# Fitting a minibinder to the helices of PhoU

The bacterial phosphate-specific transport system accessory protein PhoU poses a mixed chemical problem. Its largely helical site exposes aromatic and aliphatic side chains among charged ones, so a binder must cover nonpolar surface without leaving charges cut off from water or a partner. All structures and binding effects below were computed, and none was tested experimentally.

Target sequence: MAPETEIRQAYRLQLAQLGDEVLTMGSMVDKALERSMDALARRDVDLARQVVADDSFINAKRMGIEEGAVILLATQQPMASDLRFITSVEHIATDLERMGDHARSISRLCVKLCAEPPMRTVNEFPRMIASCRERLRLALDAFIERDADKALACARQDVEVDQLQDDVYDLMLATMEKDGSTVVRATYLLWIAHNLERVGDHITNVCERVMYLAKGRRHELDEV

Starting binder sequence: RRKLWIAEFQADDDNERILAFPNEDGNLVIFEFPVDPDADLEDLLDLIDSDGVRVWIFKKGHSSLFNEDLTEEELQKAREEFKEVLKEYLEEQ

Folding the sequences together gives this model.
């Protein structure tokens, strides 16, 4: 049997690089989420503005991933499992960019909150961000491993963020009812909780795409 | 009598008036007007259809945000409820 050609080796390297770019983008999003909530907790306006400014790097990474995916589709006639992978990369990059948008939104709200007097601590936020970051890590691990069971387990964990958001809603509504001067601050905190819940939704979308990807991998292996 | 929370935000060149009220479904509706904090409340009735006014509905249990993505029906219902609540507030002044 003839050994694999240089062309096939370059193609396999390009596919692997596409996956690595998704992991790099995921790391950029994780850092943006961490920094957005750290800025909120510390009332650090400069850090919040850095997160807003750095969102352009996340957007550029998504565009680079999409360009790489399009080039592979146009030039390599990928097999069925490779086609599922390339299209999944495009979907996952879109969800990652949306998570970056939410981190930017949280940071903009942090700047607004810092112009207001401090408000009581929202104890739910550290738990919400920790859940989002852990789930993002699990989703991306499942992506590179093509592990449907890990993706399913990650998807099932989204209930915690949803419940914490309900707790924030109850807290903020009660706060506004007792003291109407808190309406601006409470509104911004509700918007932050909403952005974290949307991050959780996008992580679930990634998990669903990974399960789709893993199905195609099993199907291809069974076709021998 | 319906509860209406009125608050204002002013920082740098970013000015807002925020009005919030519970709608008839028990969800929190928030209107954000890009106006000076001391603008007359009656003027807000004239501005409610403006492109700069943002409407947000918090639905407990799903935490849905219907910002600029609200359907025309949802937006119109929120505007009508806002007008009723604000007019009642103004009459009590």
């Amino acid at each position: 049997m003839a050994p694999e050609t240089e062309i096939r080796q370059a193609y396999r390297l390009q596919l692997a690089q596409l996956g690595d770019e998704v992991l790099t983008m995921g790391s950029m999003v994780d850092k943006a989420l961490e920094r957005s909530m750290d800025a909120l907790a510390r009332r650090d306006v400069d850090l919040a503005r850095q997160v807003v400014a750095d969102d352009s790097f996340i957007n550029a990474k998504r565009m680079g991933i999409e360009e790489g995916a399009v080039i592979l589709l146009a030039t390599q006639q990928p097999m069925a499992s490779d086609l599922r992978f390339i299209t999944s990369v495009e979907h996952i990059a879109t969800d990652l960019e949306r998570m970056g948008d939410h981190a930017r939104s949280i940071s903009r709200l942090c700047v607004k909150l810092c112009a207001e007097p401090p408000m009581r601590t929202v104890n739910e936020f550290p738990r919400m961000i920790a859940s989002c970051r852990e789930r993002l890590r699990l989703a991306l691990d499942a992506f590179i491993e093509r592990d449907a069971d890990k993706a399913l387990a990650c998807a099932r964990q989204d209930v915690e963020v949803d419940q914490l958001q309900d707790d924030v809603y109850d807290l903020m509504l009660a706060t506004m009812e007792k003291d109407g001067s808190t309406v601006v601050r409470a509104t911004y905190l509700l918007w932050i909780a909403h952005n974290l819940e949307r991050v959780g939704d996008h992580i679930t979308n990634v998990c669903e795409r990974v399960m789709y990807l893993a199905k195609g991998r099993r199907h291809e292996l069974d076709e021998v | 009598r319906r509860k209406l929370w009125i608050a204002e935000f002013q920082a740098d060149d970013d000015n807002e008036r925020i009005l919030a009220f519970p709608n008839e479904d028990g969800n929190l509706v928030i209107f954000e007007f890009p106006v000076d904090p001391d603008a007359d409340l009656e003027d807000l009735l004239d501005l409610i259809d403006s492109d700069g006014v943002r409407v947000w509905i918090f639905k407990k249990g799903h935490s849905s945000l219907f910002n600029e993505d609200l359907t025309e029906e949802e937006l119109q219902k929120a505007r009508e409820e806002f007008k009723e609540v604000l007019k009642e507030y103004l009459e009590e002044q």

The binder had 93 residues, so every residue numbered higher belongs to the target. Each variant was made from the current lead, initially the starting design, and compared with it.

## The strands and the N-terminal loop

The first variant combined W to R at position 5, W to L at position 56 and F to M at position 58. Predicted affinity was greatly reduced. W5 had rested against target M176, E177 and V183, W56 against W191, and F58 against Y169, L190 and W191. Lost aromatic packing was a plausible cause, but the variant could not be placed reliably and no single substitution could be blamed.

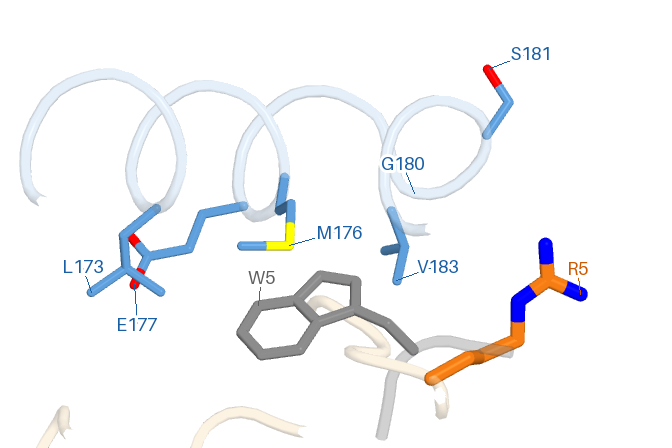
W to R at position 5, with the old side chain in gray, the new in orange, and target residues including M176, E177 and V183 in blue. Throughout, dashed lines are the polar contacts of just the one model drawn; the text goes by what most predictions agree on, which may be fewer bonds.

For the variant with D to A at position 12, I to T at position 18 and F to W at position 58, expected binding was far weaker than the current lead's. D12 had only grazed target R49, while I18 had packed against V184. With no dependable model, added polarity at 18 and added bulk at 58 remained only suspects.

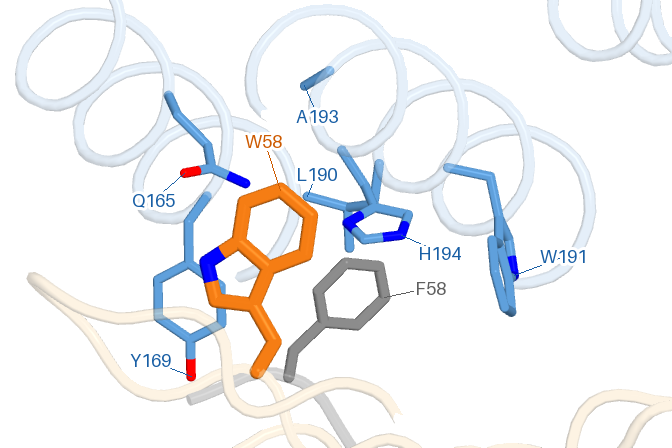
F to W at position 58, with target Y169, L190 and W191.

Changing K to E at position 3 was predicted to destabilize the complex. K3 had brushed target E177, so the charge reversal may have introduced repulsion, although the new arrangement was uncertain.

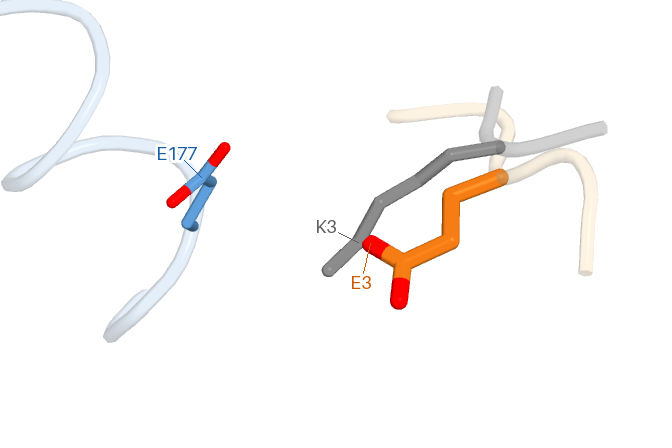
K to E at position 3, with target E177.

With E to R at positions 8 and 32 and F to K at position 58, the modelled complex seemed about as tightly bound, and the lead was kept. K58 retained target Y169 and traded its other packing for a salt bridge to D166. R32 lay against W191 but near the like charge of K112, which lost its salt bridge to binder E16. Position 8 stayed marginal. Gains and losses may have cancelled.

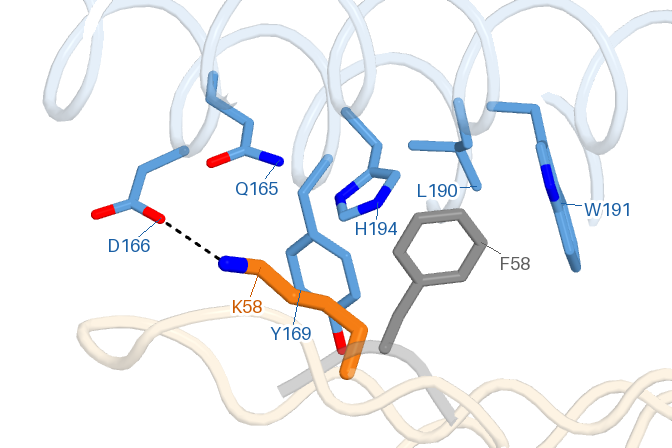
F to K at position 58, with target D166, Y169 and W191.

The variant with F to T at position 9, W to L at position 56 and S to K at position 63 was expected to bind more tightly than the current lead. T9 kept only target V184 among F9's partners, but neighbouring Q10 gained a backbone hydrogen bond with E116. L56 still met W191. K63 exchanged serine's hydrogen bond to Q165 for packing against E197 and a salt bridge to D201, a sensible match for an acidic patch. The credit could not be divided, and all three substitutions passed into the new lead.

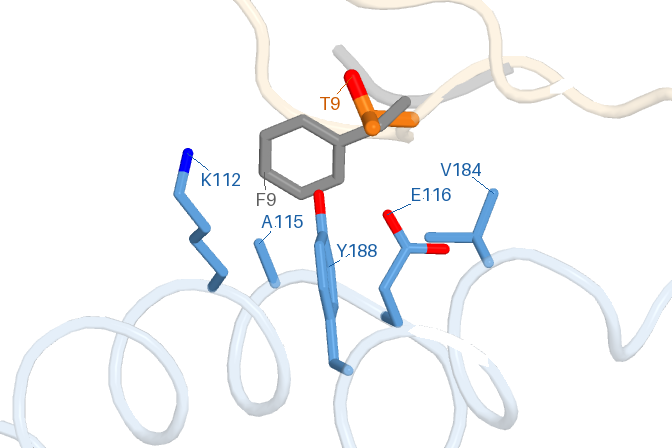
F to T at position 9, with target K112, E116 and V184.

## The nonpolar face of the helices

Once the binder acquired F to R at position 58, the predicted complex was far less stable. No trustworthy placement emerged, but a charged group probably substituted poorly for a ring beside target Y169 and L190. Lysine had been tolerated here, though with other substitutions and with W56 still present.

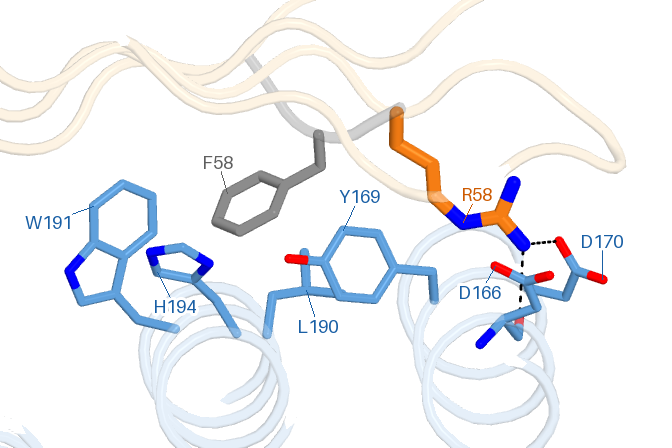
F to R at position 58, with target D166, Y169 and L190.

Computed affinity after changing F to L at position 58 fell sharply. Leucine preserved nonpolar character, suggesting that this lead also relied on the ring's size or shape. The model was too uncertain to confirm that.

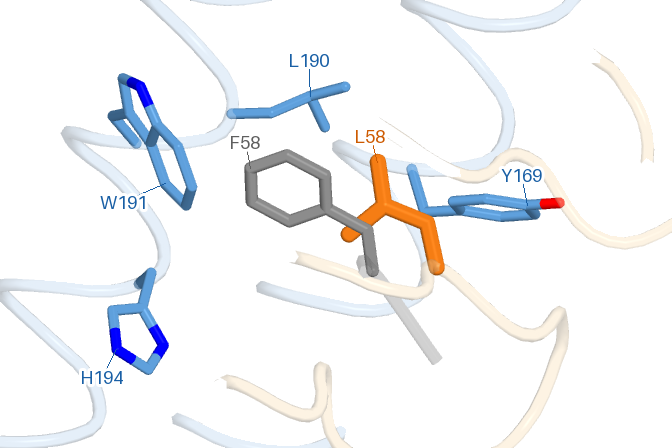
F to L at position 58, with target Y169, L190 and W191.

For A to V at position 7, expected binding was much weaker than the current lead's. A7 had lightly touched target V183 and V184. A branched side chain may have crowded them, but no reliable geometry was obtained.

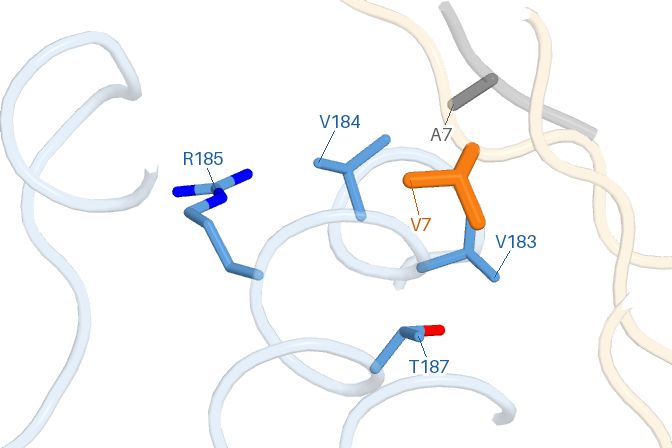
A to V at position 7, laid onto the earlier design's pose, with target V183 and V184.

Together, W to A at position 5, K to H at position 60 and D to Q at position 69 were predicted to destabilize the complex severely. W5 had supplied broad packing and a hydrogen bond to the backbone of target M176, while K60 and D69 had formed salt bridges with D170 and R198, respectively. Losing any of these could have mattered, and the variant had no convincing bound arrangement.

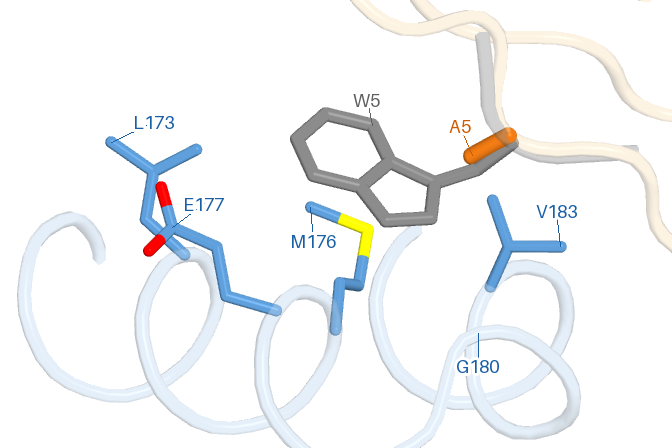
W to A at position 5, laid onto the earlier design's pose, with target L173, M176 and V183.

With L to Q at position 56, the modelled complex seemed far more loosely bound. Both side chains lay against target W191, so contacts alone did not explain the drop. Drawing a polar amide out of water may have been costly.

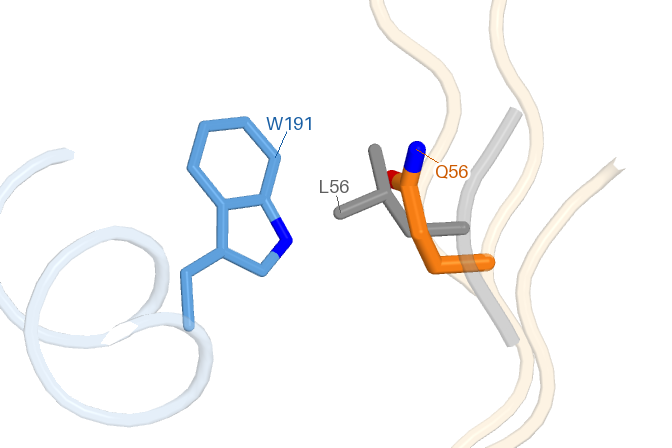
L to Q at position 56, with target W191.

The variant with K to I at position 3, A to P at position 11 and I to L at position 18 was expected to bind much more weakly. K3 and A11 had been peripheral, whereas I18 had nestled among target V184, T187 and Y188. Altered branching or a proline-constrained loop might have spoiled the fit, but the structure was left in doubt.

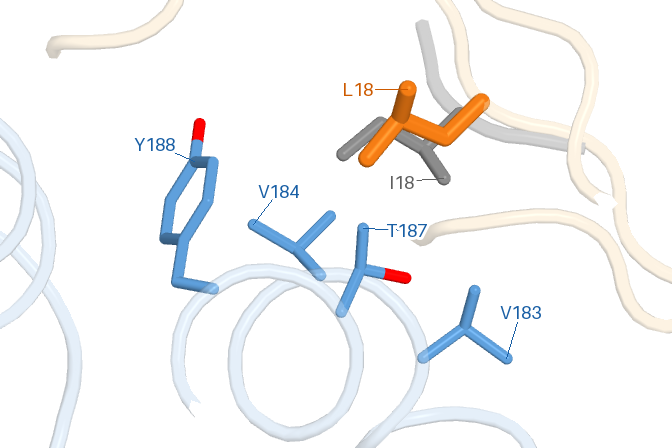
I to L at position 18, with target V184, T187 and Y188.

Given T to A at position 9, the complex was predicted to be less stable. A9 kept target V184 and added Y188, and binder D12 gained a salt bridge with target R49. These apparent gains left the decline unexplained.

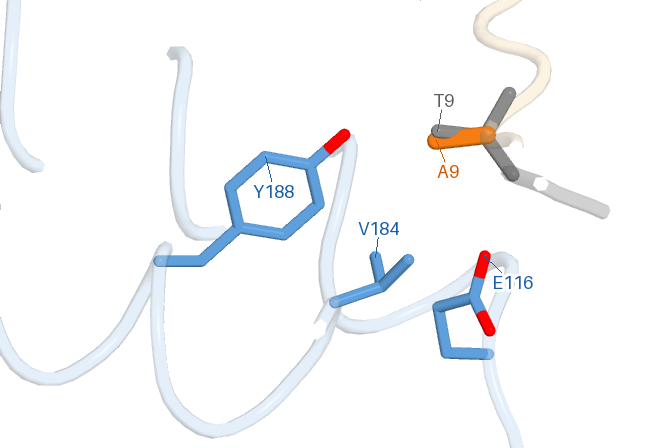
T to A at position 9, with target E116, V184 and Y188.

## Around target W191, H194 and Y188

Predicted affinity after changing L to R at position 56 was reduced. Arginine still lay against target W191, but binder I18 lost contact with T187 and S64 lost its backbone hydrogen bond with R198. Alongside the glutamine result, this suggested a preference for a nonpolar side chain.

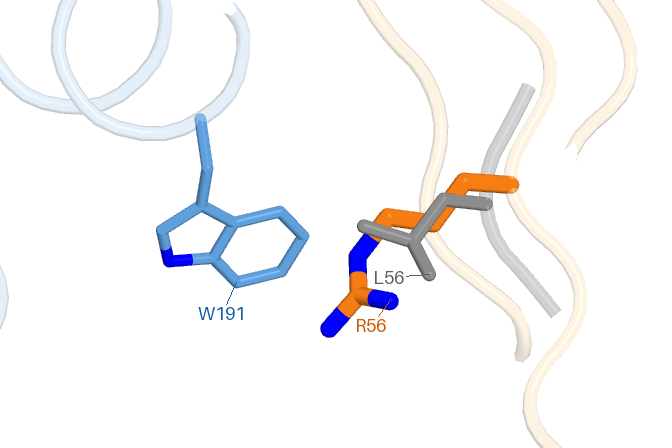
L to R at position 56, with target W191.

For R to S at position 54, expected binding was weaker than the current lead's. Arginine had packed against target W191, which serine scarcely reached. Its length probably provided cover that new contacts elsewhere did not replace.

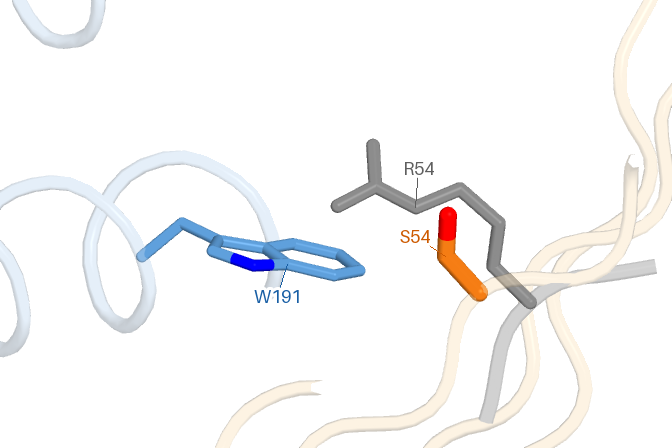
R to S at position 54, with target W191.

Changing F to D at position 66 was predicted to stabilize the complex greatly. F66 had leaned on target W191 and H194. D66 left W191 but stayed against H194 and formed a hydrogen bond to it, while binder I30 picked up W191. A polar partner apparently suited the histidine better, and this variant became the current lead.

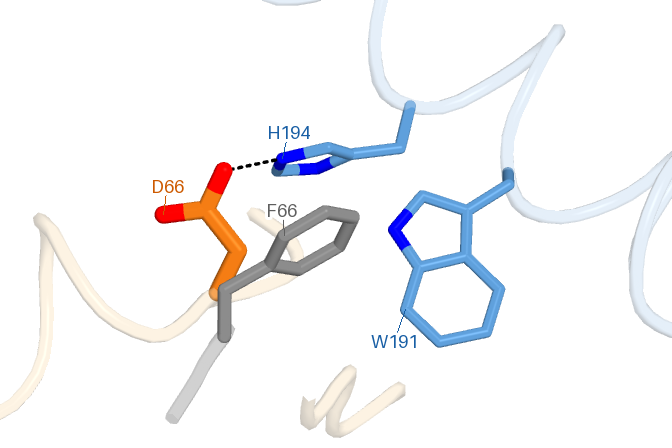
F to D at position 66, with target W191 and H194.

With D to E at position 66, the modelled complex seemed about as tightly bound. Glutamate kept the hydrogen bond to target H194 and added packing and a hydrogen bond with W191. The shared carboxylate probably mattered more than reach, and D66 was retained.

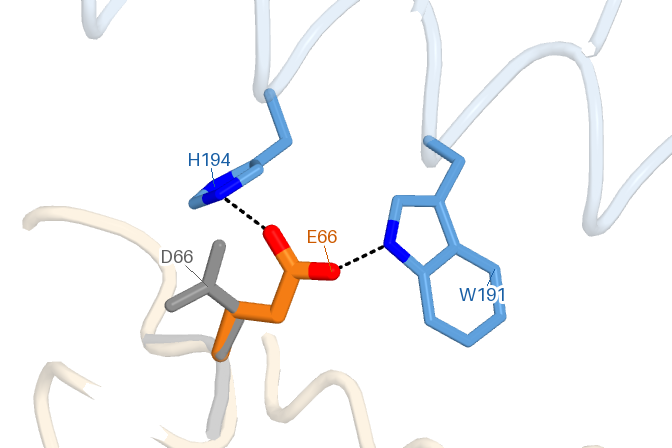
D to E at position 66, with target W191 and H194.

The variant with I to V at position 18 was expected to bind more weakly than the current lead. Valine kept target T187 and Y188 but lost V184. Binder T9 also lost its packing and Q10 its backbone hydrogen bond, suggesting that the shorter side chain unsettled the nearby loop.

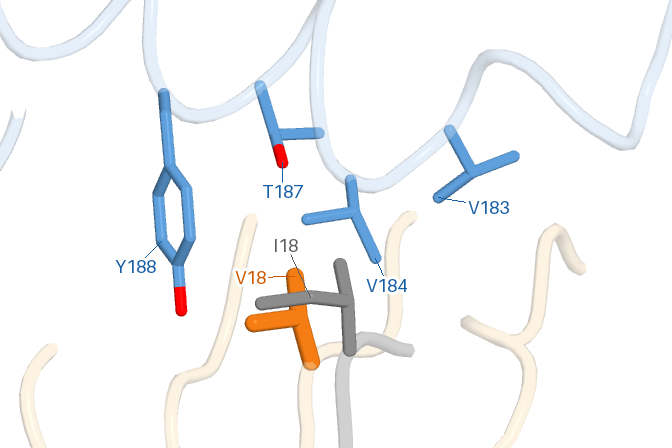
I to V at position 18, with target V184, T187 and Y188.

## The interface as a whole

The best design carried F to T at position 9, W to L at position 56, S to K at position 63 and F to D at position 66. Its predicted binding was far stronger than the starting design's, and its interface was modelled with confidence.

Final binder sequence: RRKLWIAETQADDDNERILAFPNEDGNLVIFEFPVDPDADLEDLLDLIDSDGVRVLIFKKGHKSLDNEDLTEEELQKAREEFKEVLKEYLEEQ

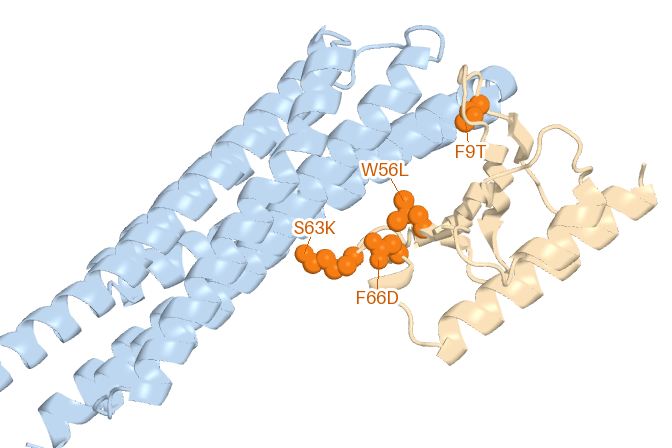
The final complex, with the target in pale blue, the binder in pale orange and side chains that differ from the start as orange spheres.

The predictions favored closely fitted nonpolar side chains on the binder's strands: isoleucine at 18 against target V184, T187 and Y188, leucine at 56 against W191, and phenylalanine at 58 against Y169 and L190. They also favored a small alanine at 7, threonine over alanine at 9 and a long arginine at 54. W5 packed around M176, though its contribution was never isolated.

Around this core, the models favored complementary polar groups, most clearly a carboxylate at 66 beside target H194. Binder K60 and K63 met acidic patches, E16 and E32 paired with K112, and D69 paired with R198, although none was tested alone. The predictions argued against an acid at 3, extra bulk at 7, shortening 18 or 54, a polar side chain at 56, and replacing the ring at 58 without compensating changes.